Interviewer: The target is a ribosome recycling factor domain-containing protein from Agaricomycetes.

Target sequence: MKAAVEWFRKDCASAEARASGRVTPQLLSPVRVKIEGGEYRLEEVATVGVREGSTLLVTLFDESTMKAVESALYESKLPNIVPQRQDVRTIKIPIPKPTVEARQRLHTEAQRKAEDTRVQLRKQMQTSVKKGKFEKHSVELEEYQKLLDRSIEEVDKTLAQMKKVAGGK

Starting minibinder: PSEAEMRVAIRGAIEDRIRASIVIMIVVKARNPGASQEELNRLFEERFQRILEGYIDALVEILQ

Here is the predicted structure of the unmutated complex.
Amino acid sequence: MKAAVEWFRKDCASAEARASGRVTPQLLSPVRVKIEGGEYRLEEVATVGVREGSTLLVTLFDESTMKAVESALYESKLPNIVPQRQDVRTIKIPIPKPTVEARQRLHTEAQRKAEDTRVQLRKQMQTSVKKGKFEKHSVELEEYQKLLDRSIEEVDKTLAQMKKVAGGK
Amino acid sequence: PSEAEMRVAIRGAIEDRIRASIVIMIVVKARNPGASQEELNRLFEERFQRILEGYIDALVEILQ
């Protein structure tokens, strides 16, 4: 139960950052750069800064790695990034702010994922009862039901926080 | 702050991180197969200094 709630919380935190339009260097953390048969994190070969609140600037330590870094950025699964080489060691990555419609779609997706999480939690409870792990009306069954209710409440609280961010005000 | 002050601050913030980067030695070794360890160390230091100064120049340009 706790693993499913934690996964949902992490997914909502990612969607909250996207919906708020806050641009941070952590957006590029999944990028891996291949150099001479090795694979390296982007921060091992460059620094990433934010300019004007919406543009990531990647400044390479070594200009000879430019081709490898560009390839890594293009091969990343990060949506809506279009790397632009500015000079021999600097790559500019403008990050578009989401529209009102894009924010609403993120919230709608979060509602669907919340329902899936609730269904998963109920199924885990039903499976445990069906296997005969609890006697009817036992204290242990009541405690398991309380745990389920608290887990569902945490999902609902997380979704309400996401709605506040995505809905604007 | 003056450009001189910016250069000192940038160098203090990043020099150790750039020197610790394994990528410099990887590039030096790839371009100089068969070089002795003493020669590789000299080439590393030369490349490290050039890279550090180029990085500082780039950041000064960005911050101005």

All structures and effects on binding here are computed predictions, not measurements.

How does the R17K candidate bind compared with the starting design?

Designer: It is predicted to bind more weakly. Arg17, in the binder's first helix, hydrogen-bonds to the backbone of target Glu43 and Ala46 and rests against target Phe61. With lysine, the model finds no reliable placement. Charge alone probably cannot replace arginine's branched set of hydrogen-bond donors.

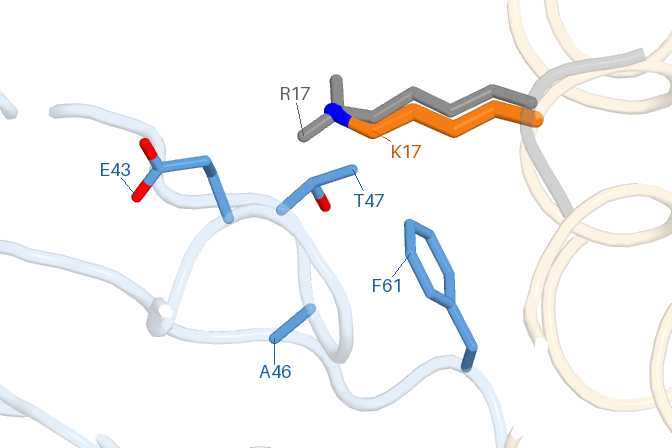
R17K is shown with the old side chain gray, the new one orange, and target Glu43, Ala46, Thr47 and Phe61 blue. These views use one predicted model apiece and draw its polar contacts as dashes; the text goes by what most predictions agree on, which may be fewer bonds.

Interviewer: Could Y55F weaken the interaction?

Designer: Yes, it is expected to. Tyr55, in the binder's third helix, touches target Thr47, Thr59 and Phe61 and hydrogen-bonds to Thr47. Phenylalanine lacks only the hydroxyl, yet the pose becomes uncertain, suggesting that this bond matters.

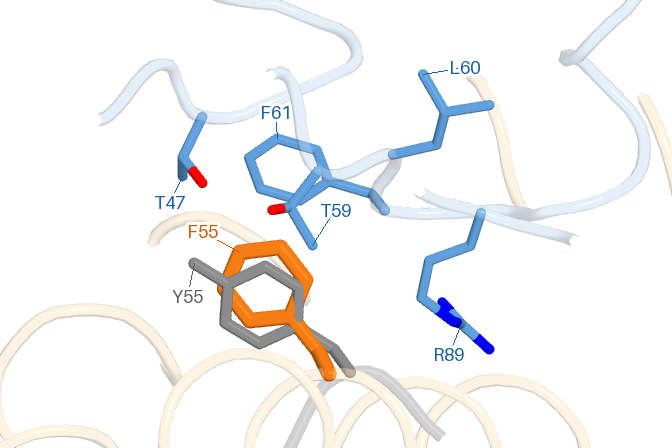
Y55F is shown with target Thr47, Thr59 and Phe61.

Interviewer: In which direction does I18Y push binding?

Designer: Downward, in the prediction. Ile18, in the binder's first helix, lies against target Phe61. The tyrosine variant has no dependable pose, perhaps because its ring is too bulky there.

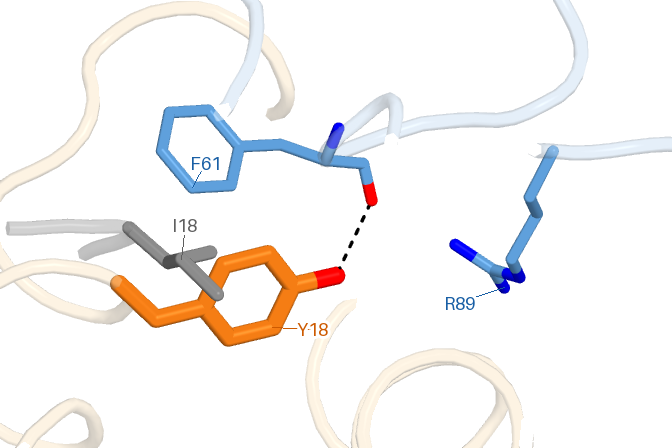
I18Y appears beside target Phe61 and Arg89.

Interviewer: Gain, loss or no change from G54N?

Designer: A predicted loss. Gly54, in the binder's third helix, only grazes target Arg89, and asparagine leaves the placement unresolved. A side chain may obstruct close approach. The starting design remains the running best.

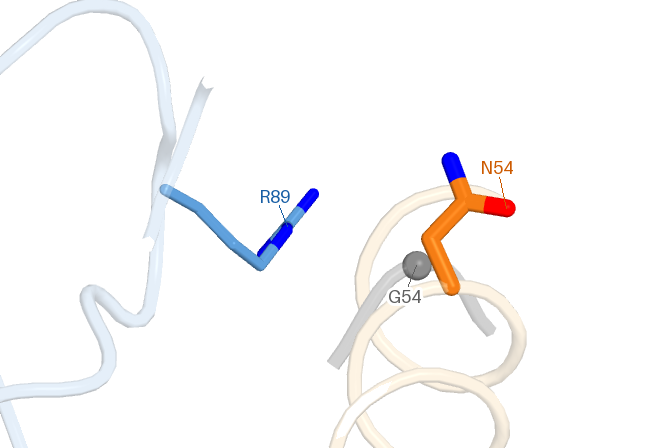
G54N is drawn with target Arg89.

Interviewer: Is L59M a favourable mutation for binding?

Designer: Yes, the predicted gain is large. Leu59, in the binder's third helix, has no consistent contact with the target, whereas methionine reaches target Thr59. Its flexible, unbranched chain probably fits a surface that leucine misses. This candidate becomes the running best.

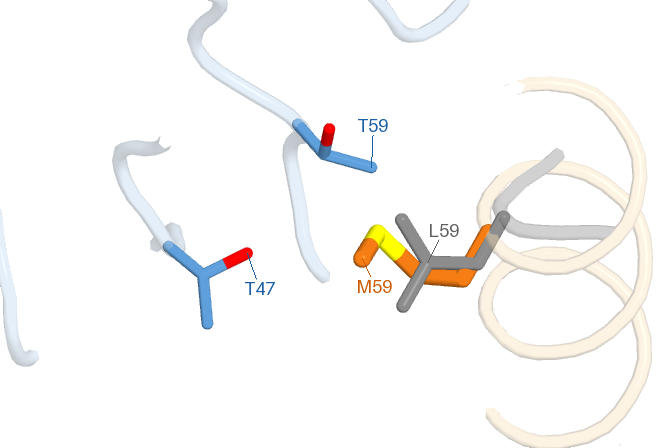
L59M is shown with target Thr47 and Thr59.

Interviewer: How does the I14F candidate bind compared with the running best?

Designer: More weakly, the model predicts. Ile14, in the binder's first helix, leans on target Phe61, while phenylalanine meets target Thr47 instead. The new contact apparently does not make up for the old.

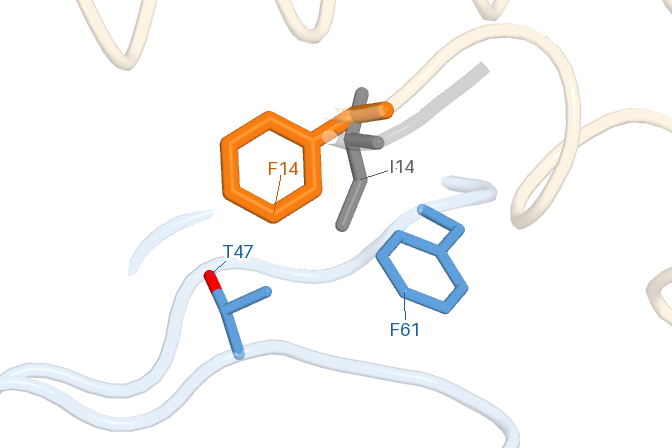
I14F appears with target Thr47 and Phe61.

Interviewer: Could V23F weaken the interaction?

Designer: Yes, a large loss is predicted. Val23, in the binder's second helix, nestles against target Ile35 and Val45. Phenylalanine keeps both and adds target Phe61, Asp62 and Thr65, but binder Ile26 loses target Tyr40. The ring may wedge the helix out of position despite touching more residues.

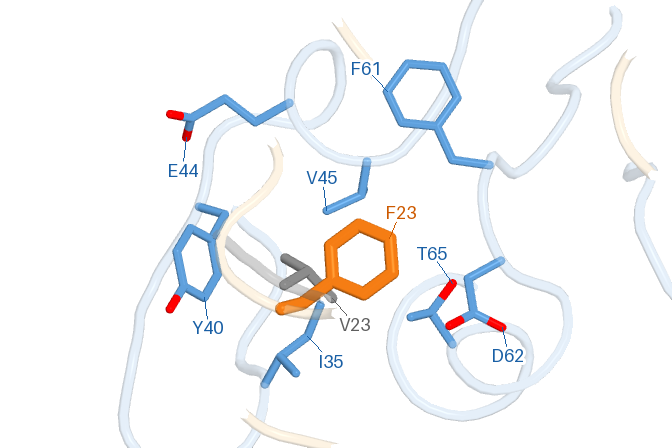
V23F is drawn among target Ile35, Tyr40, Val45, Phe61, Asp62 and Thr65.

Interviewer: Which way does I10V push binding?

Designer: Predicted binding stays about where it is. Neither residue makes a lasting target contact from this spot in the binder's first helix, so one methyl group probably matters little. The running best keeps Ile10.

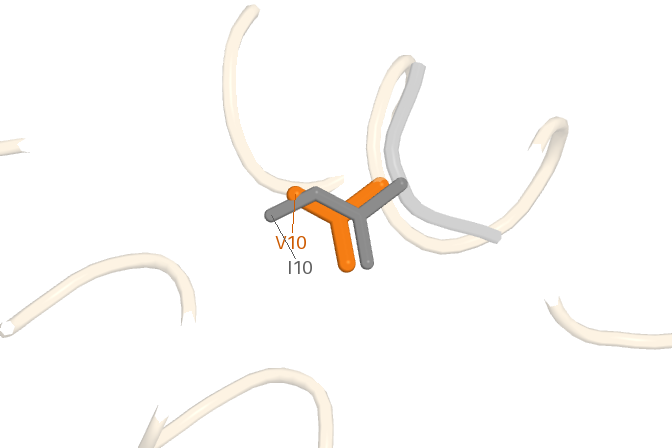
I10V is shown with no target residue near enough to draw.

Interviewer: Gain, loss or no change from R17Y?

Designer: A large computed loss. Binder Arg17 bonds to the backbone of target Glu43 and Ala46, and the tyrosine variant cannot be placed with confidence. A rigid ring with one hydroxyl presumably cannot bridge those sites.

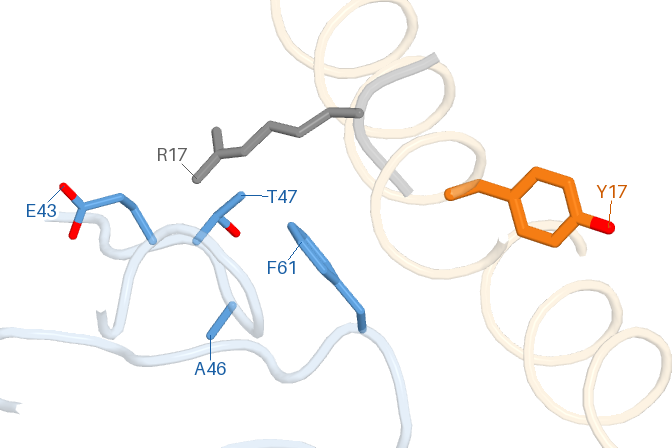
The R17Y variant is laid onto the earlier design's pose, with target Glu43, Ala46, Thr47 and Phe61.

Interviewer: Would you call I18W favourable for binding?

Designer: No, it is predicted to be strongly unfavourable. Where binder Ile18 fits against target Phe61, tryptophan yields no trustworthy pose. Together with the tyrosine result, this suggests too little room for large rings.

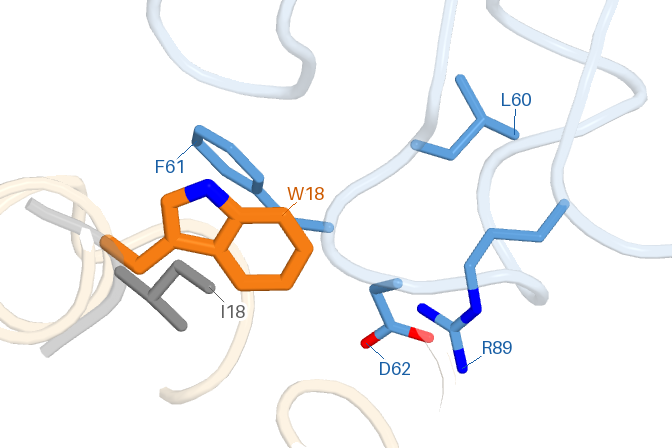
The I18W variant is overlaid on the earlier design's pose, with target Leu60, Phe61, Asp62 and Arg89.

Interviewer: Describe how the R47Q candidate binds compared with the running best.

Designer: It is expected to bind more weakly. Arg47, in the binder's third helix, forms a salt bridge with target Asp62 and a hydrogen bond with target Ser64. Glutamine offers only a hydrogen bond to Asp62. Binder Val23 picks up target Tyr40, but losing the charge pair probably outweighs that.

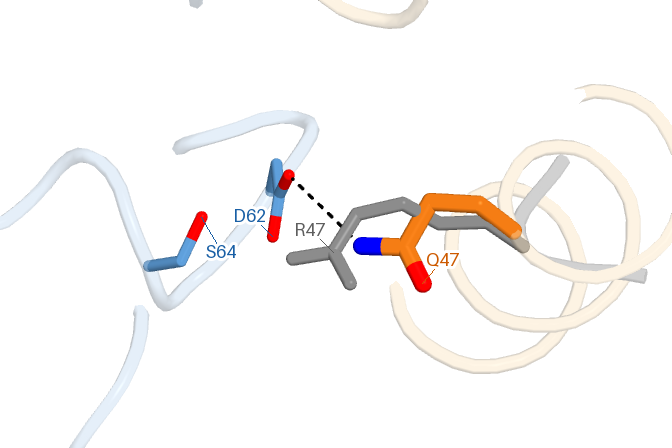
R47Q appears beside target Asp62 and Ser64.

Interviewer: Could I14W weaken the interaction?

Designer: Yes, severely, according to the prediction. Binder Ile14 sits against target Phe61, and with tryptophan the arrangement is uncertain. As with phenylalanine, an aromatic side chain seems a poor fit here.

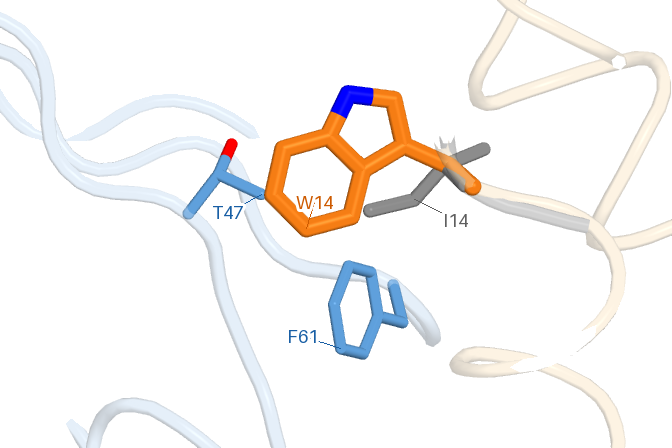
I14W is shown with target Thr47 and Phe61.

Interviewer: In which direction does I22P push binding?

Designer: Upward, as modelled. Both residues touch target Tyr40 from the start of the binder's second helix, but the surroundings shift. Binder Val23 trades target Ile35 for Asp62 and Thr65, binder Ile26 takes up Ile35, and binder Arg47 loses its bond to target Ser64. Proline often suits a helix's first turn and may help seat this one. It joins Met59 in the running best.

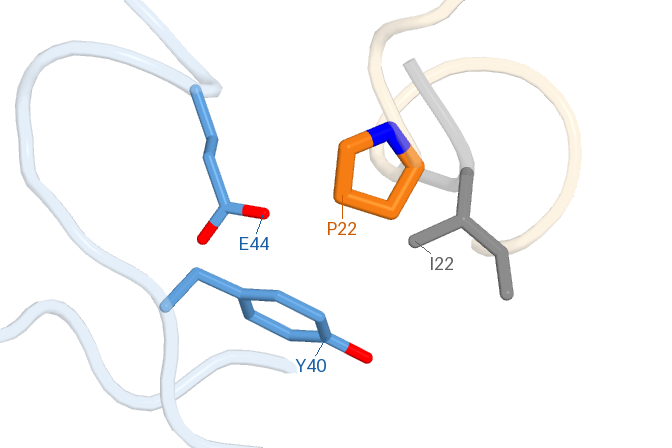
I22P is drawn with target Tyr40 and Glu44.

Interviewer: Gain, loss or no change from V27T?

Designer: Essentially no predicted change. Val27, in the binder's second helix, only brushes target Asp62 and Ser64, and the similarly shaped threonine does likewise, forming no hydrogen bond to either. Val27 stays.

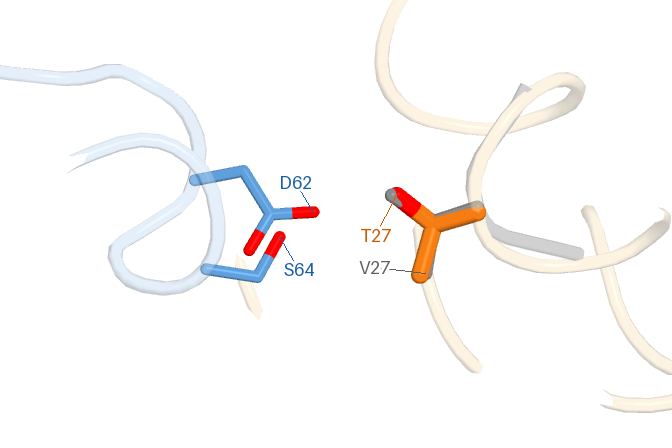
V27T appears with target Asp62 and Ser64.

Interviewer: Is R17E a favourable mutation?

Designer: No, predicted binding falls sharply. Glutamate still touches target Phe61, but the bonds to the backbone of target Glu43 and Ala46 disappear. A carboxylate cannot donate hydrogen bonds to backbone carbonyls, which likely explains the drop.

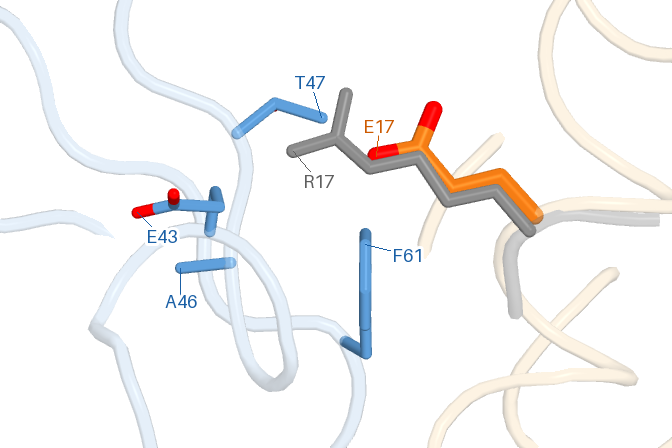
R17E is shown with target Glu43, Ala46, Thr47 and Phe61.

Interviewer: How does the A30M candidate bind compared with the running best?

Designer: About equally well, by prediction. Ala30, in the binder's second helix, hardly reaches target Glu36. Methionine lies against it, and binder Arg47 regains its bond to target Ser64, but these contacts seem to add little. Ala30 is retained.

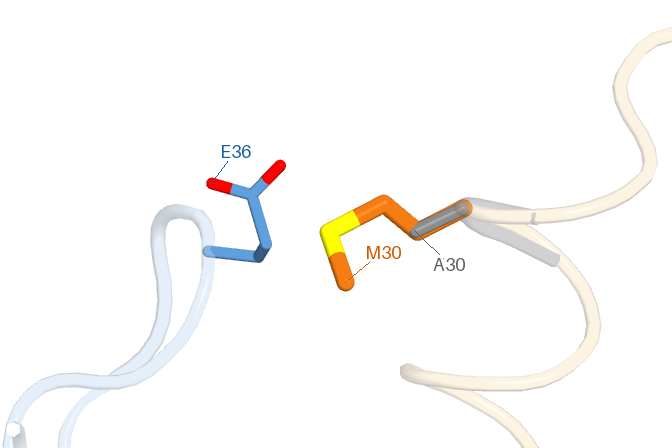
A30M is drawn beside target Glu36.

Interviewer: Could I51E weaken the interaction?

Designer: Unlikely; it is predicted to strengthen it. Ile51, in the binder's third helix, rests on target Asp62. Glutamate keeps that contact, hydrogen-bonds to the backbone of target Glu63 and forms a salt bridge with target Arg89. These bonds probably outweigh repulsion from the acidic Asp62 and Glu63.

Elsewhere, binder Val23 exchanges target Thr65 for Val45 and Phe61, binder Ile24 gains target Asp62, and binder Ile26 loses target Ile35. Glu51 is carried into the running best.

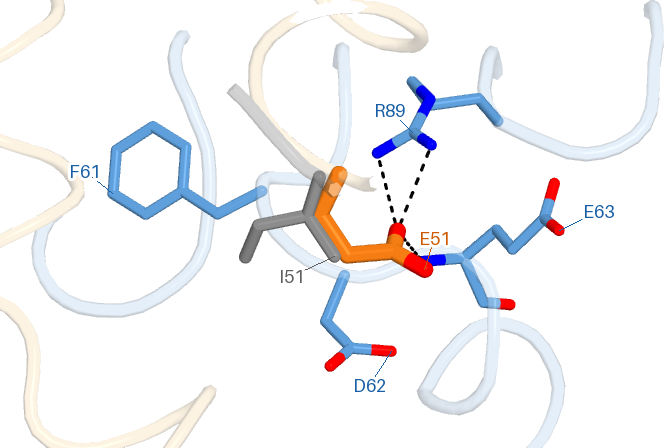
I51E appears among target Phe61, Asp62, Glu63 and Arg89.

Interviewer: Which way does E51Y push binding?

Designer: Steeply downward, in the prediction, and no convincing pose emerges. Tyrosine cannot reproduce binder Glu51's salt bridge with target Arg89, and its ring may crowd the target loop around Asp62. Glu51 stays.

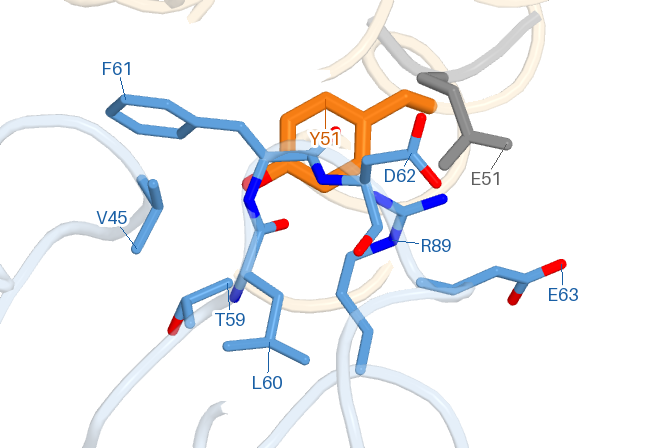
The E51Y variant is laid onto the earlier design's pose, with target Phe61, Asp62, Glu63 and Arg89.

Interviewer: Which design is best overall?

Designer: The one combining L59M, I22P and I51E. It is predicted to bind far better than the start, with a confidently modelled interface.

Its sequence: PSEAEMRVAIRGAIEDRIRASPVIMIVVKARNPGASQEELNRLFEERFQRELEGYIDAMVEILQ

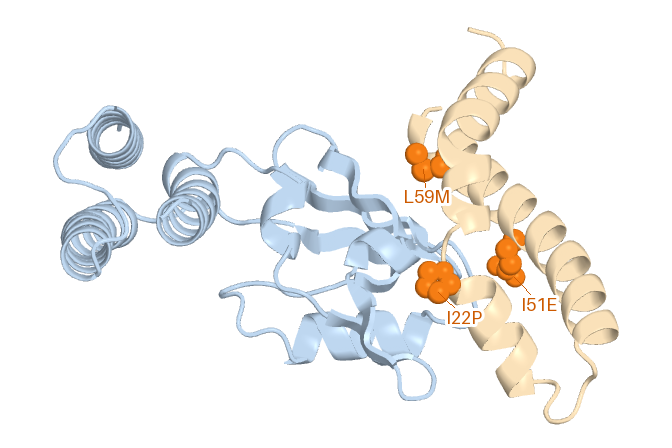
The whole final complex shows the target in pale blue and the binder in pale orange, with side chains that differ from the start as orange spheres.

Interviewer: What does this target want from a binder?

Designer: The predictions favour a nonpolar cluster around target Phe61, held by specific polar bonds. On the binder, that means compact aliphatic side chains at Ile14, Ile18 and Val23, Arg17 to bond with the target backbone, and Tyr55 with its hydroxyl for target Thr47. Binder Ser21 also bonds to the backbone of target Glu44, though no mutation tests it.

They also favour flexible Met59 against target Thr59, Pro22 at the start of the second helix, and the binder's charged Arg47 and Glu51 opposite target Asp62 and Arg89, respectively. Binder positions 10, 27 and 30 tolerate the mutations tried without clear benefit.

The predictions argue against aromatic rings at binder positions 14, 18, 23 and 51, asparagine in place of Gly54, removing Arg47's charge or Tyr55's hydroxyl, and replacing Arg17, even with lysine.